User: A tryptophan sits among acidic residues on the helical face of my target, an N-acetyltransferase domain-containing protein from Bacteroidota.

The target sequence is: MKEEFLTIPLVKNETDHQYEITIDGSKAFITYRENPAMITLLHTEVEPALQGNGASTAVIEKTLDAIEQSGKKLNPLCPLVVAYIKRHPEWKRIVTEQSKSLD

The starting nanobody is: QVQLQESGGGLVQAGGSLRLSCAASGTPISYYNIGWYRQAPGKQREWVAGIVRSGGTLYADFVKGRFTISRDNAKNTVFLQMNSLKPEDTAVYYCNRLIWGGPVIEGPWGKGTQVTVSS

Here is the predicted structure of the unmutated complex.
Amino acid sequence: MKEEFLTIPLVKNETDHQYEITIDGSKAFITYRENPAMITLLHTEVEPALQGNGASTAVIEKTLDAIEQSGKKLNPLCPLVVAYIKRHPEWKRIVTEQSKSLD
Amino acid sequence: QVQLQESGGGLVQAGGSLRLSCAASGTPISYYNIGWYRQAPGKQREWVAGIVRSGGTLYADFVKGRFTISRDNAKNTVFLQMNSLKPEDTAVYYCNRLIWGGPVIEGPWGKGTQVTVSS
């Protein structure tokens, strides 16, 4: 994650069911579903002003940290999250057993 | 889950230095973003400094230039070097996983390590 993103807050938007960051009025976000034990990440979107600057990596990393802190397990259905975890396999420590078996 | 234990606090005169340790067990500390936090009596816990998995560091404005956060993976420990200490730095210091830009982490918190700076 680029250093400029380190201090930008992650917001869990429970109305729209997405984790998001906002930079100069533009958003990068990951939509989710949730139950008491698990958070499923569905889709990652980066608004045009933020494309190509690392905002998707930033929102993914911040979201994975938040899920781990919550004590819940991750079900990564979003292709960008799946690709991120393949590059950073230490994150498999929070992935549900069902998702691990789909390797 | 990572288990973290703080140590290295003590009594020091103003202008002095202390080095705090945040030792991890159970998993490599390099897997986590780690932050130092502090809480003075009657005040809210506040973020002091952080180190990310990649090694990048961040500091709160009130301690920038006086404190240095570092990580030693062989010792499985994150350090906070505190120089030029002031009486207002007196607090219990805690380490925990760092959530970037978000609210203060609610827990679990360790017992912390007391830092007392006398004038």
């Amino acid at each position: 994650m680029k250093e400029e993103f380190l201090t930008i807050p992650l917001v869990k938007n429970e109305t729209d069911h997405q984790y998001e960051i906002t930079i100069d009025g533009s958003k990068a976000f990951i939509t989710y579903r949730e139950n008491p034990a698990m958070i499923t990440l569905l889709h990652t979107e980066v608004e045009p002003a933020l494309q190509g600057n690392g905002a998707s990596t930033a929102v993914i990393e911040k979201t994975l940290d938040a899920i781990e802190q919550s004590g819940k397990k991750l079900n990564p259905l979003c292709p960008l999250v799946v690709a991120y975890i393949k590059r950073h396999p230490e994150w498999k420590r929070i992935v549900t057993e069902q998702s691990k078996s789909l390797d | 889950q990572v288990q973290l234990q703080e140590s290295g606090g003590g009594l020091v005169q103003a202008g002095g230095s202390l080095r705090l340790s945040c030792a991890a067990s159970g998993t490599p500390i390099s897997y986590y973003n780690i932050g130092w936090y502090r809480q003075a009596p009657g005040k809210q816990r506040e973020w002091v400094a952080g180190i990310v998995r990649s090694g990048g560091t961040l500091y709160a404005d009130f301690v920038k230039g006086r404190f240095t956060i570092s990580r030693d993976n062989a010792k499985n420990t994150v350090f906070l070097q505190m120089n030029s200490l002031k009486p207002e730095d007196t607090a219990v210091y805690y380490c925990n996983r760092l959530i970037w830009g978000g609210p203060v982490i609610e827990g679990p918190w360790g017992k912390g390590t007391q830092v007392t700076v006398s004038s």

How does the binder meet that tryptophan?

Model: All structures and outcomes here come from computation, and none from an experiment. Numbering runs sequentially along each chain, without an antibody scheme. The binder's R53, in CDR2, lies against that tryptophan, W91, and forms a salt bridge with target D65. In CDR1, Y31 rests on target E90 and R93. In CDR3, R97 pairs with target E68, while I99 and I105 lean on Q69. The binder's V52, L58 and W100 gather around target L6.

User: Call the best design so far the template. What happens with S54D in CDR2, plus G101L and P103T in CDR3?

Model: Predicted affinity rises sharply, and this variant becomes the template. D54 only grazes target M1, and neither L101 nor T103 holds a steady contact. The gains appear elsewhere: binder R53 adds a salt bridge to E61, V52 meets E3, and L98 meets L6. The swaps may help the loops settle, but none can be credited individually.

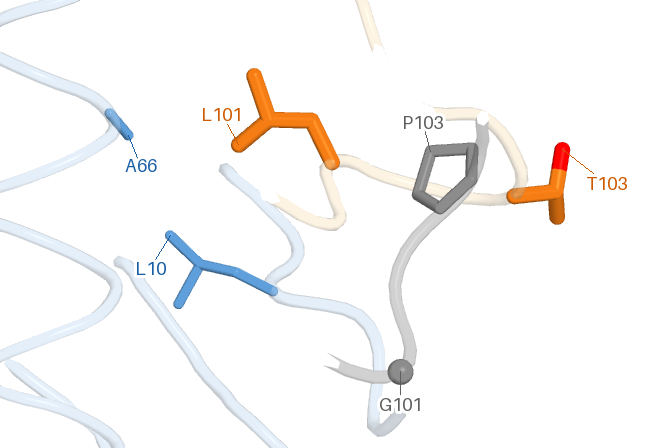
G101L and P103T near target L10 and A66, with the old binder overlaid on the new pose, old side chains gray, new ones orange and target residues blue. Throughout, dashed lines are the polar contacts of just the one model drawn; the text follows the consensus of the predictions, so the two can differ.

User: How about N33W in CDR1 with G102F in CDR3?

Model: The pair is computed to be strongly unfavorable, and the binder has no reliable placement. Its N33 sits just within reach of target M1, L6, E61 and D65, where an indole may be too bulky. G102 has no steady contact, though replacing glycine could restrict the loop.

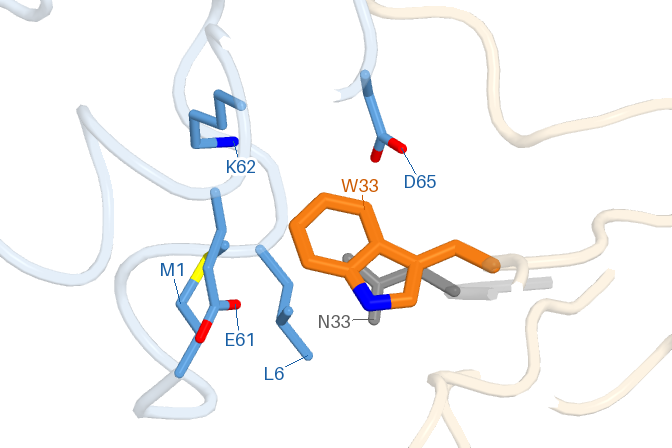
N33W beside target M1, L6, E61, K62 and D65.

User: And G56K in CDR2, with L101S and G107L in CDR3?

Model: Predicted affinity falls. K56 merely brushes target M1 and E3, and S101 brushes P9 and L10. L107 rests against target Q69, replacing the glycine's backbone hydrogen bond. Binder Y32 and W100 gain contacts, but V52, L98 and I99 lose theirs with E3, L6 and D65, which may outweigh the gains.

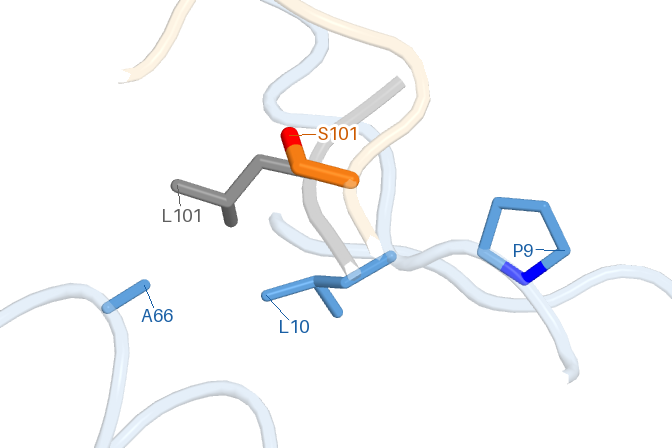
L101S near target P9, L10 and A66.

User: What do Y31E, Y32H and L101M do together?

Model: They are computed to be very unfavorable, leaving the pose uncertain. Binder Y31 lies against target E90, so a glutamate there would trade an aromatic surface for a repelling charge. That is only one possible cause, since Y32 also loses its ring near target E68 and R93, and L101 changes too.

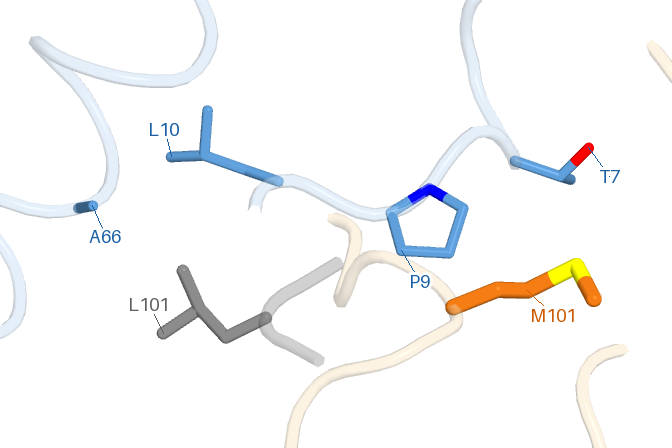
L101M overlaid on the template's pose, near target T7, P9, L10 and A66.

User: Suppose the swaps are Y31W, G56D and G102S?

Model: Predicted affinity drops steeply, with no dependable pose. Tryptophan keeps position 31 aromatic but may fit target E90 less well than tyrosine. D56 would also put a negative charge near target E3.

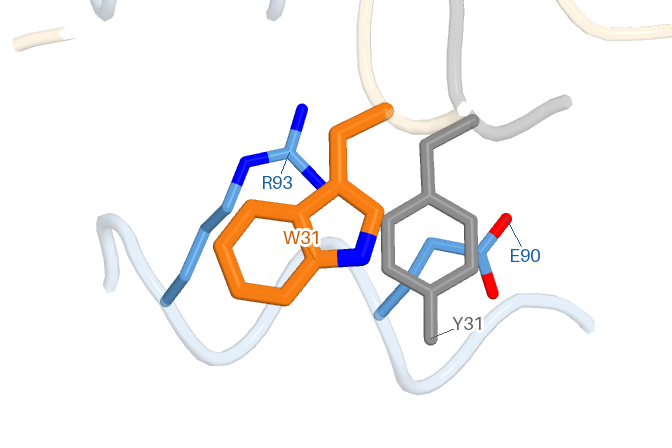
Y31W with target E90 and R93.

User: What about N33I, R53N and G107S, one in each CDR?

Model: This combination is computed to be highly unfavorable, and the binder finds no convincing position. Asparagine lacks the charge and reach with which R53 bridges target E61 and D65 and covers W91. I33 also puts a nonpolar group near those acids, while S107 alters the glycine bonded to target Q69.

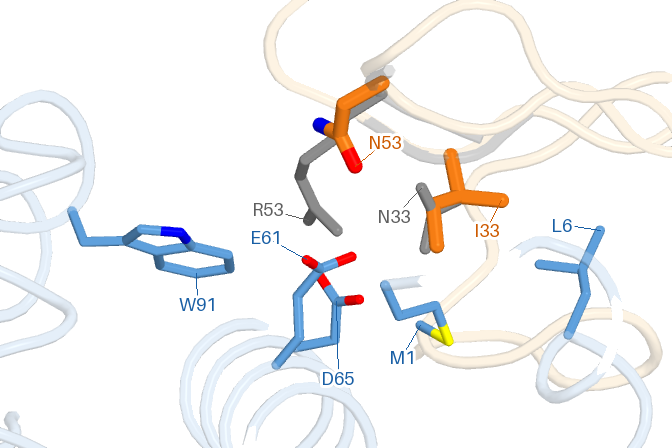
R53N and N33I overlaid on the template's pose, with target L6, E61, D65 and W91.

User: How do G56I, T57Y and G107R fare?

Model: Predicted affinity falls a long way, and the pose is unresolved. Binder G56 and T57 only skim target E3, and the backbone of G107 bonds to Q69. Every swap adds bulk, so crowding or loop strain is plausible.

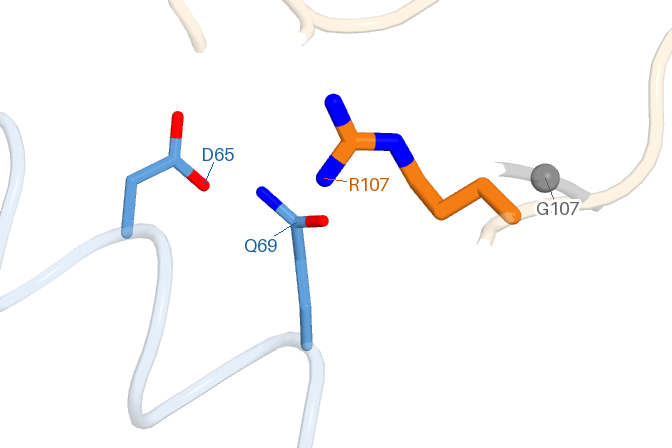
G107R near target D65 and Q69.

User: And N33L with the CDR3 swaps I99Q and W100Y?

Model: The variant is computed to be strongly unfavorable and yields no trustworthy complex. In the template, I99 presses against target D65 and W100 covers I8 and P9. Glutamine and tyrosine offer less hydrophobic surface, which may matter, as may losing the polar N33.

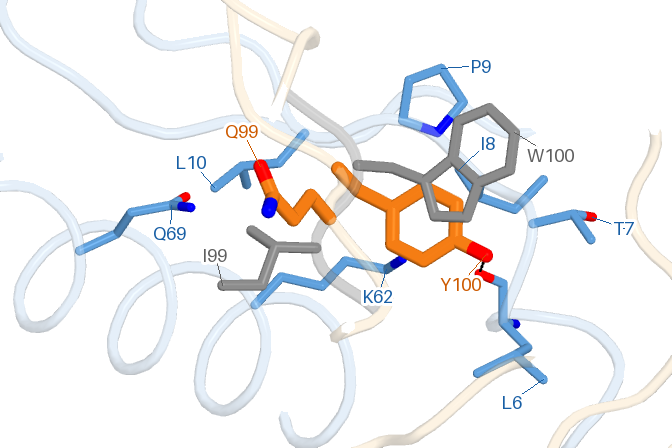
W100Y and I99Q beside target L6 to L10, K62 and Q69.

User: What comes of L58P, R97K and E106D?

Model: Predicted affinity falls. Binder R97 forms salt bridges with target D65 and E68, whereas K97 only hydrogen bonds to Q69. Arginine's broad guanidinium group probably spans the acids better than lysine's amine. P58 retains target L6 and adds E3 as V52 lets go of it, while D106 loses a faint touch on Q69.

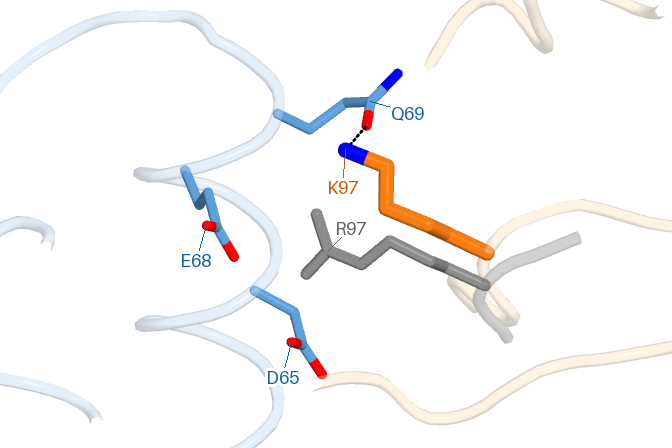
R97K with target D65, E68 and Q69.

User: What if CDR3 takes L98F, W100R and E106S?

Model: A large fall in predicted affinity follows, without a credible pose. Binder L98 and W100 lie on the target's nonpolar L6, I8 and P9. Arginine would bring a charge to that patch, and phenylalanine may not fit the leucine's space.

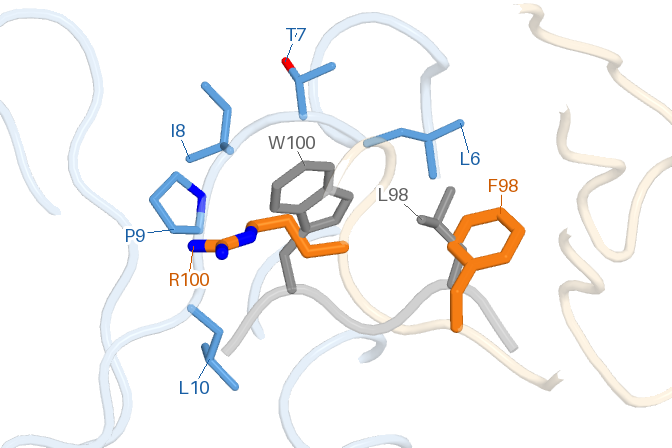
W100R and L98F along target L6 to L10.

User: How about G56K and L58A, both in CDR2?

Model: The pair is computed to be strongly favorable and is carried into the template. K56 lies along target E3 and L6, where glycine hardly reached E3, while A58 gives up the leucine's contact with L6. Binder Y32 gains contact with target E68, although R97 loses its salt bridge there, and R53 no longer sits close to the like-charged R93. G56K also appeared in a variant that fell, so its value may depend on accompanying swaps, perhaps on room left by alanine.

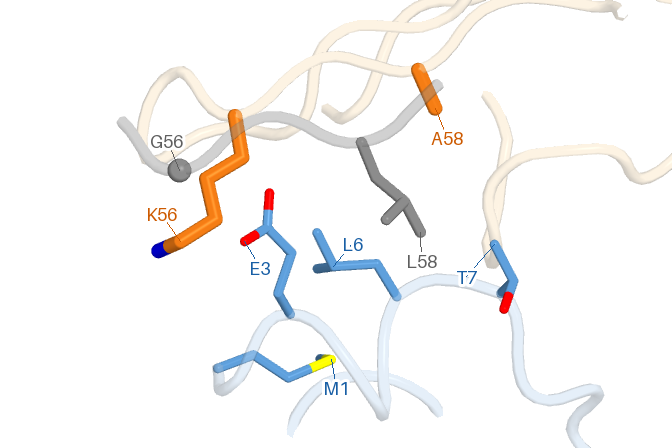
G56K and L58A near target M1, E3, L6 and T7.

User: What about E106D and G107A at the end of CDR3?

Model: Predicted affinity drops heavily, and the placement becomes unreliable. Neither binder position holds a steady target contact in this template, so the contacts offer no explanation.

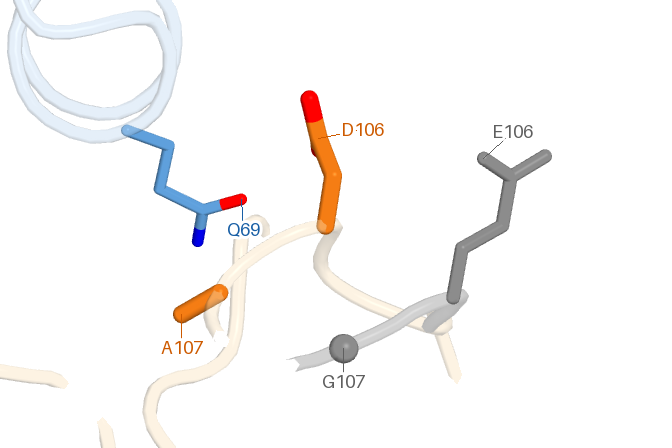
E106D and G107A overlaid on the template's pose, near target Q69.

User: And V104I together with E106D and G107A?

Model: That is computed to be very unfavorable. I104 and D106 stay clear of the target, and A107 just grazes Q69. The pose shifts: binder N33, W47 and A58 gain contacts with D65, T7 and L6, but Y32 loses its hydrogen bond to E68 and K56 leaves L6.

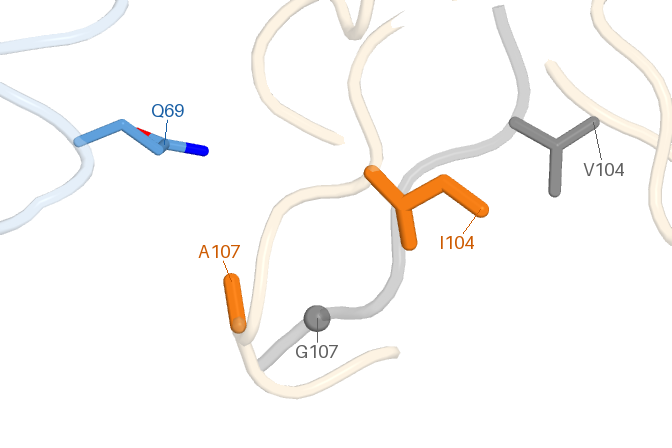
G107A and V104I near target Q69.

User: What happens with R53Y, L98W and I99K?

Model: Predicted affinity falls sharply as the binder shifts. Y53 hydrogen bonds to target Y84 but gives up the arginine's hold on E61, D65 and W91. K99 bonds to target Q69, replacing the isoleucine's broad contact along that helix. W98 reaches target L6 and Q69, while binder Y31 leaves E90 and R93. The new contacts seem a poor exchange for the lost salt bridges and packing.

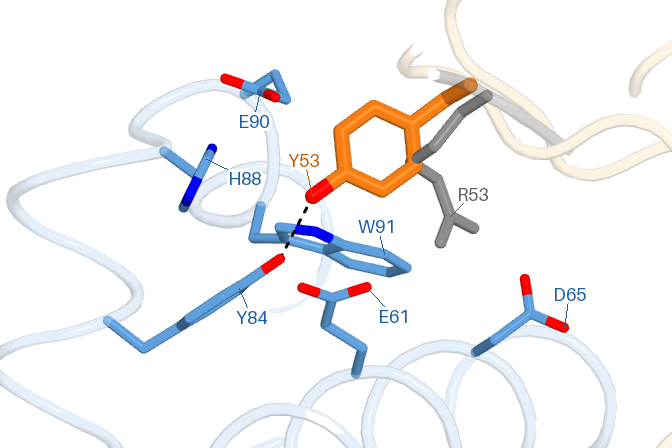
R53Y among target E61, D65, Y84, H88, E90 and W91.

User: How does I105Q fare with E106D and G107A?

Model: Predicted affinity rises, and this becomes the template. None of these positions contacts the target steadily, before or after. The pose moves, giving hydrogen bonds from binder Y31's backbone to R93 and from N33 to E61, and setting W47 against T7. Binder Y32 loses E68, and R53 loses its D65 bridge. Since E106D and G107A fell sharply on their own, I105Q makes the difference in this combination, perhaps through loop shape.

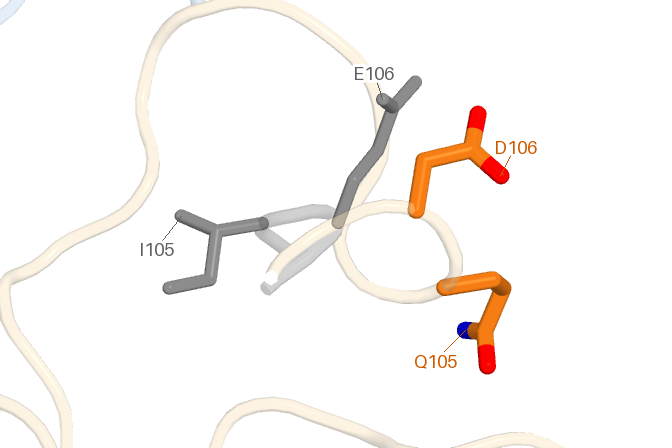
I105Q and E106D, with the old binder overlaid on the new pose and no target residue near enough to draw.

User: What do Y31R, N33Y and L98N do?

Model: They are computed to be highly unfavorable, and no pose can be trusted. Each replaces a binder residue that hydrogen bonds to the target: Y31 to R93, N33 to E61 and L98 to Q69. R31 might repel target R93, and Y33 may be too large for the asparagine's place.

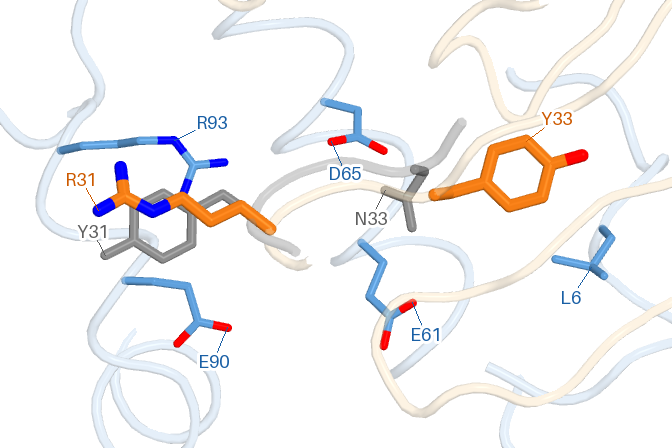
Y31R and N33Y with target L6, E61, D65, E90 and R93.

User: And L98V with L101R?

Model: Predicted affinity falls greatly. In this template, binder L101 nestles among target L10, V11, K12 and A66. Arginine keeps only L10 and the like-charged K12, suggesting a poor match for a largely nonpolar patch. V98 also loses the backbone hydrogen bond to target Q69, and a new bond from R53 to Y84 apparently cannot compensate.

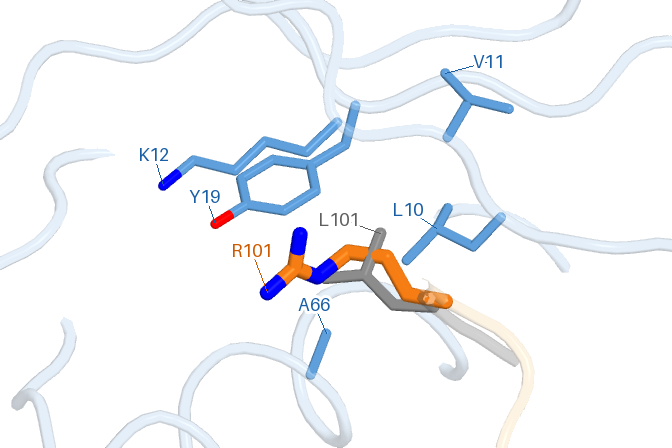
L101R beside target L10, V11, K12, Y19 and A66.

User: What about Y31F, R97S and L101E?

Model: The set is computed to be strongly unfavorable. F31 still rests on target E90 but lacks the backbone bond to R93. Short, neutral S97 forfeits the salt bridges to D65 and E68, and E101 only skims the patch that leucine filled. Binder W100 also loses its hydrogen bond to the backbone of target L6. Any of these losses could contribute.

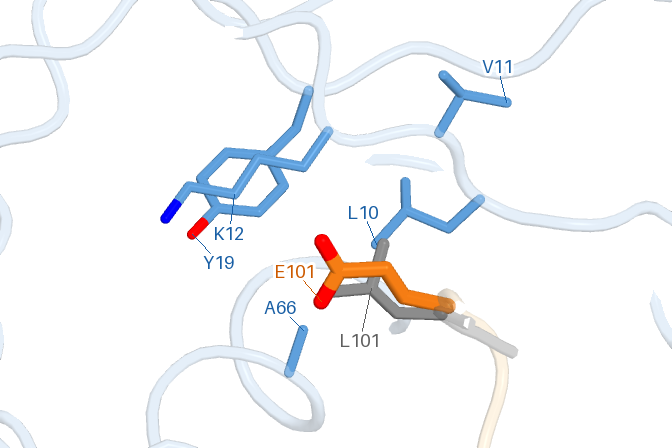
L101E beside target L10, V11, K12, Y19 and A66.

User: Which design comes out best overall?

Model: The template carrying S54D, G56K, L58A, G101L, P103T, I105Q, E106D and G107A. Its predicted affinity is far above the start's, and its interface is modelled with confidence.

Its sequence is: QVQLQESGGGLVQAGGSLRLSCAASGTPISYYNIGWYRQAPGKQREWVAGIVRDGKTAYADFVKGRFTISRDNAKNTVFLQMNSLKPEDTAVYYCNRLIWLGTVQDAPWGKGTQVTVSS

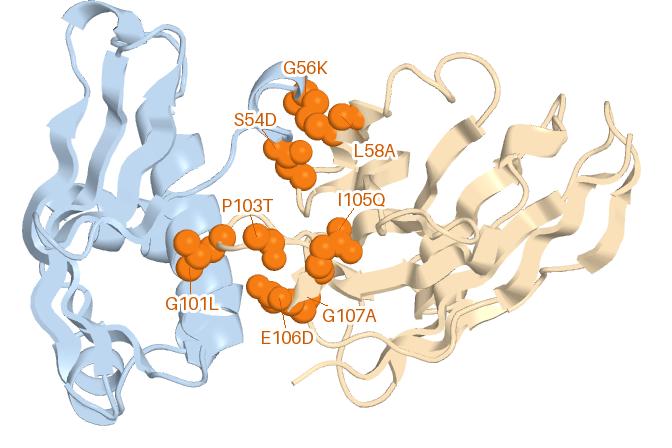
The whole final complex, with the target pale blue, the binder pale orange and side chains that differ from the start as orange spheres.

User: So what does this target want from a binder?

Model: The predictions favor arginines facing its acidic helices. Binder R53 bridges E61 and E90 while lying on W91, and R97 bridges D65 and E68. Beside them, they favor tyrosine at 31 against target E90 and R93, and a small polar N33 bonded to E61.

They also favor hydrophobic side chains in CDR3. Binder W100 lies against M1, K62 and D65 and bonds to the backbone of L6 and L10. L101 covers L10, V11, K12 and A66, and L98 offers its backbone to Q69. Around the target's first helix, V52 and a small A58 meet L6, K56 meets E3, and D54 bonds to the backbone of M1.

The swaps to avoid are those that remove either arginine, replace Y31 or W100, put bulky or nonpolar groups at 33, or place a charge at 101. These always came with other swaps, so each warning is an inference. The predictions also favor judging CDR3 positions 105 to 107 together, since they can change the outcome without steadily touching the target.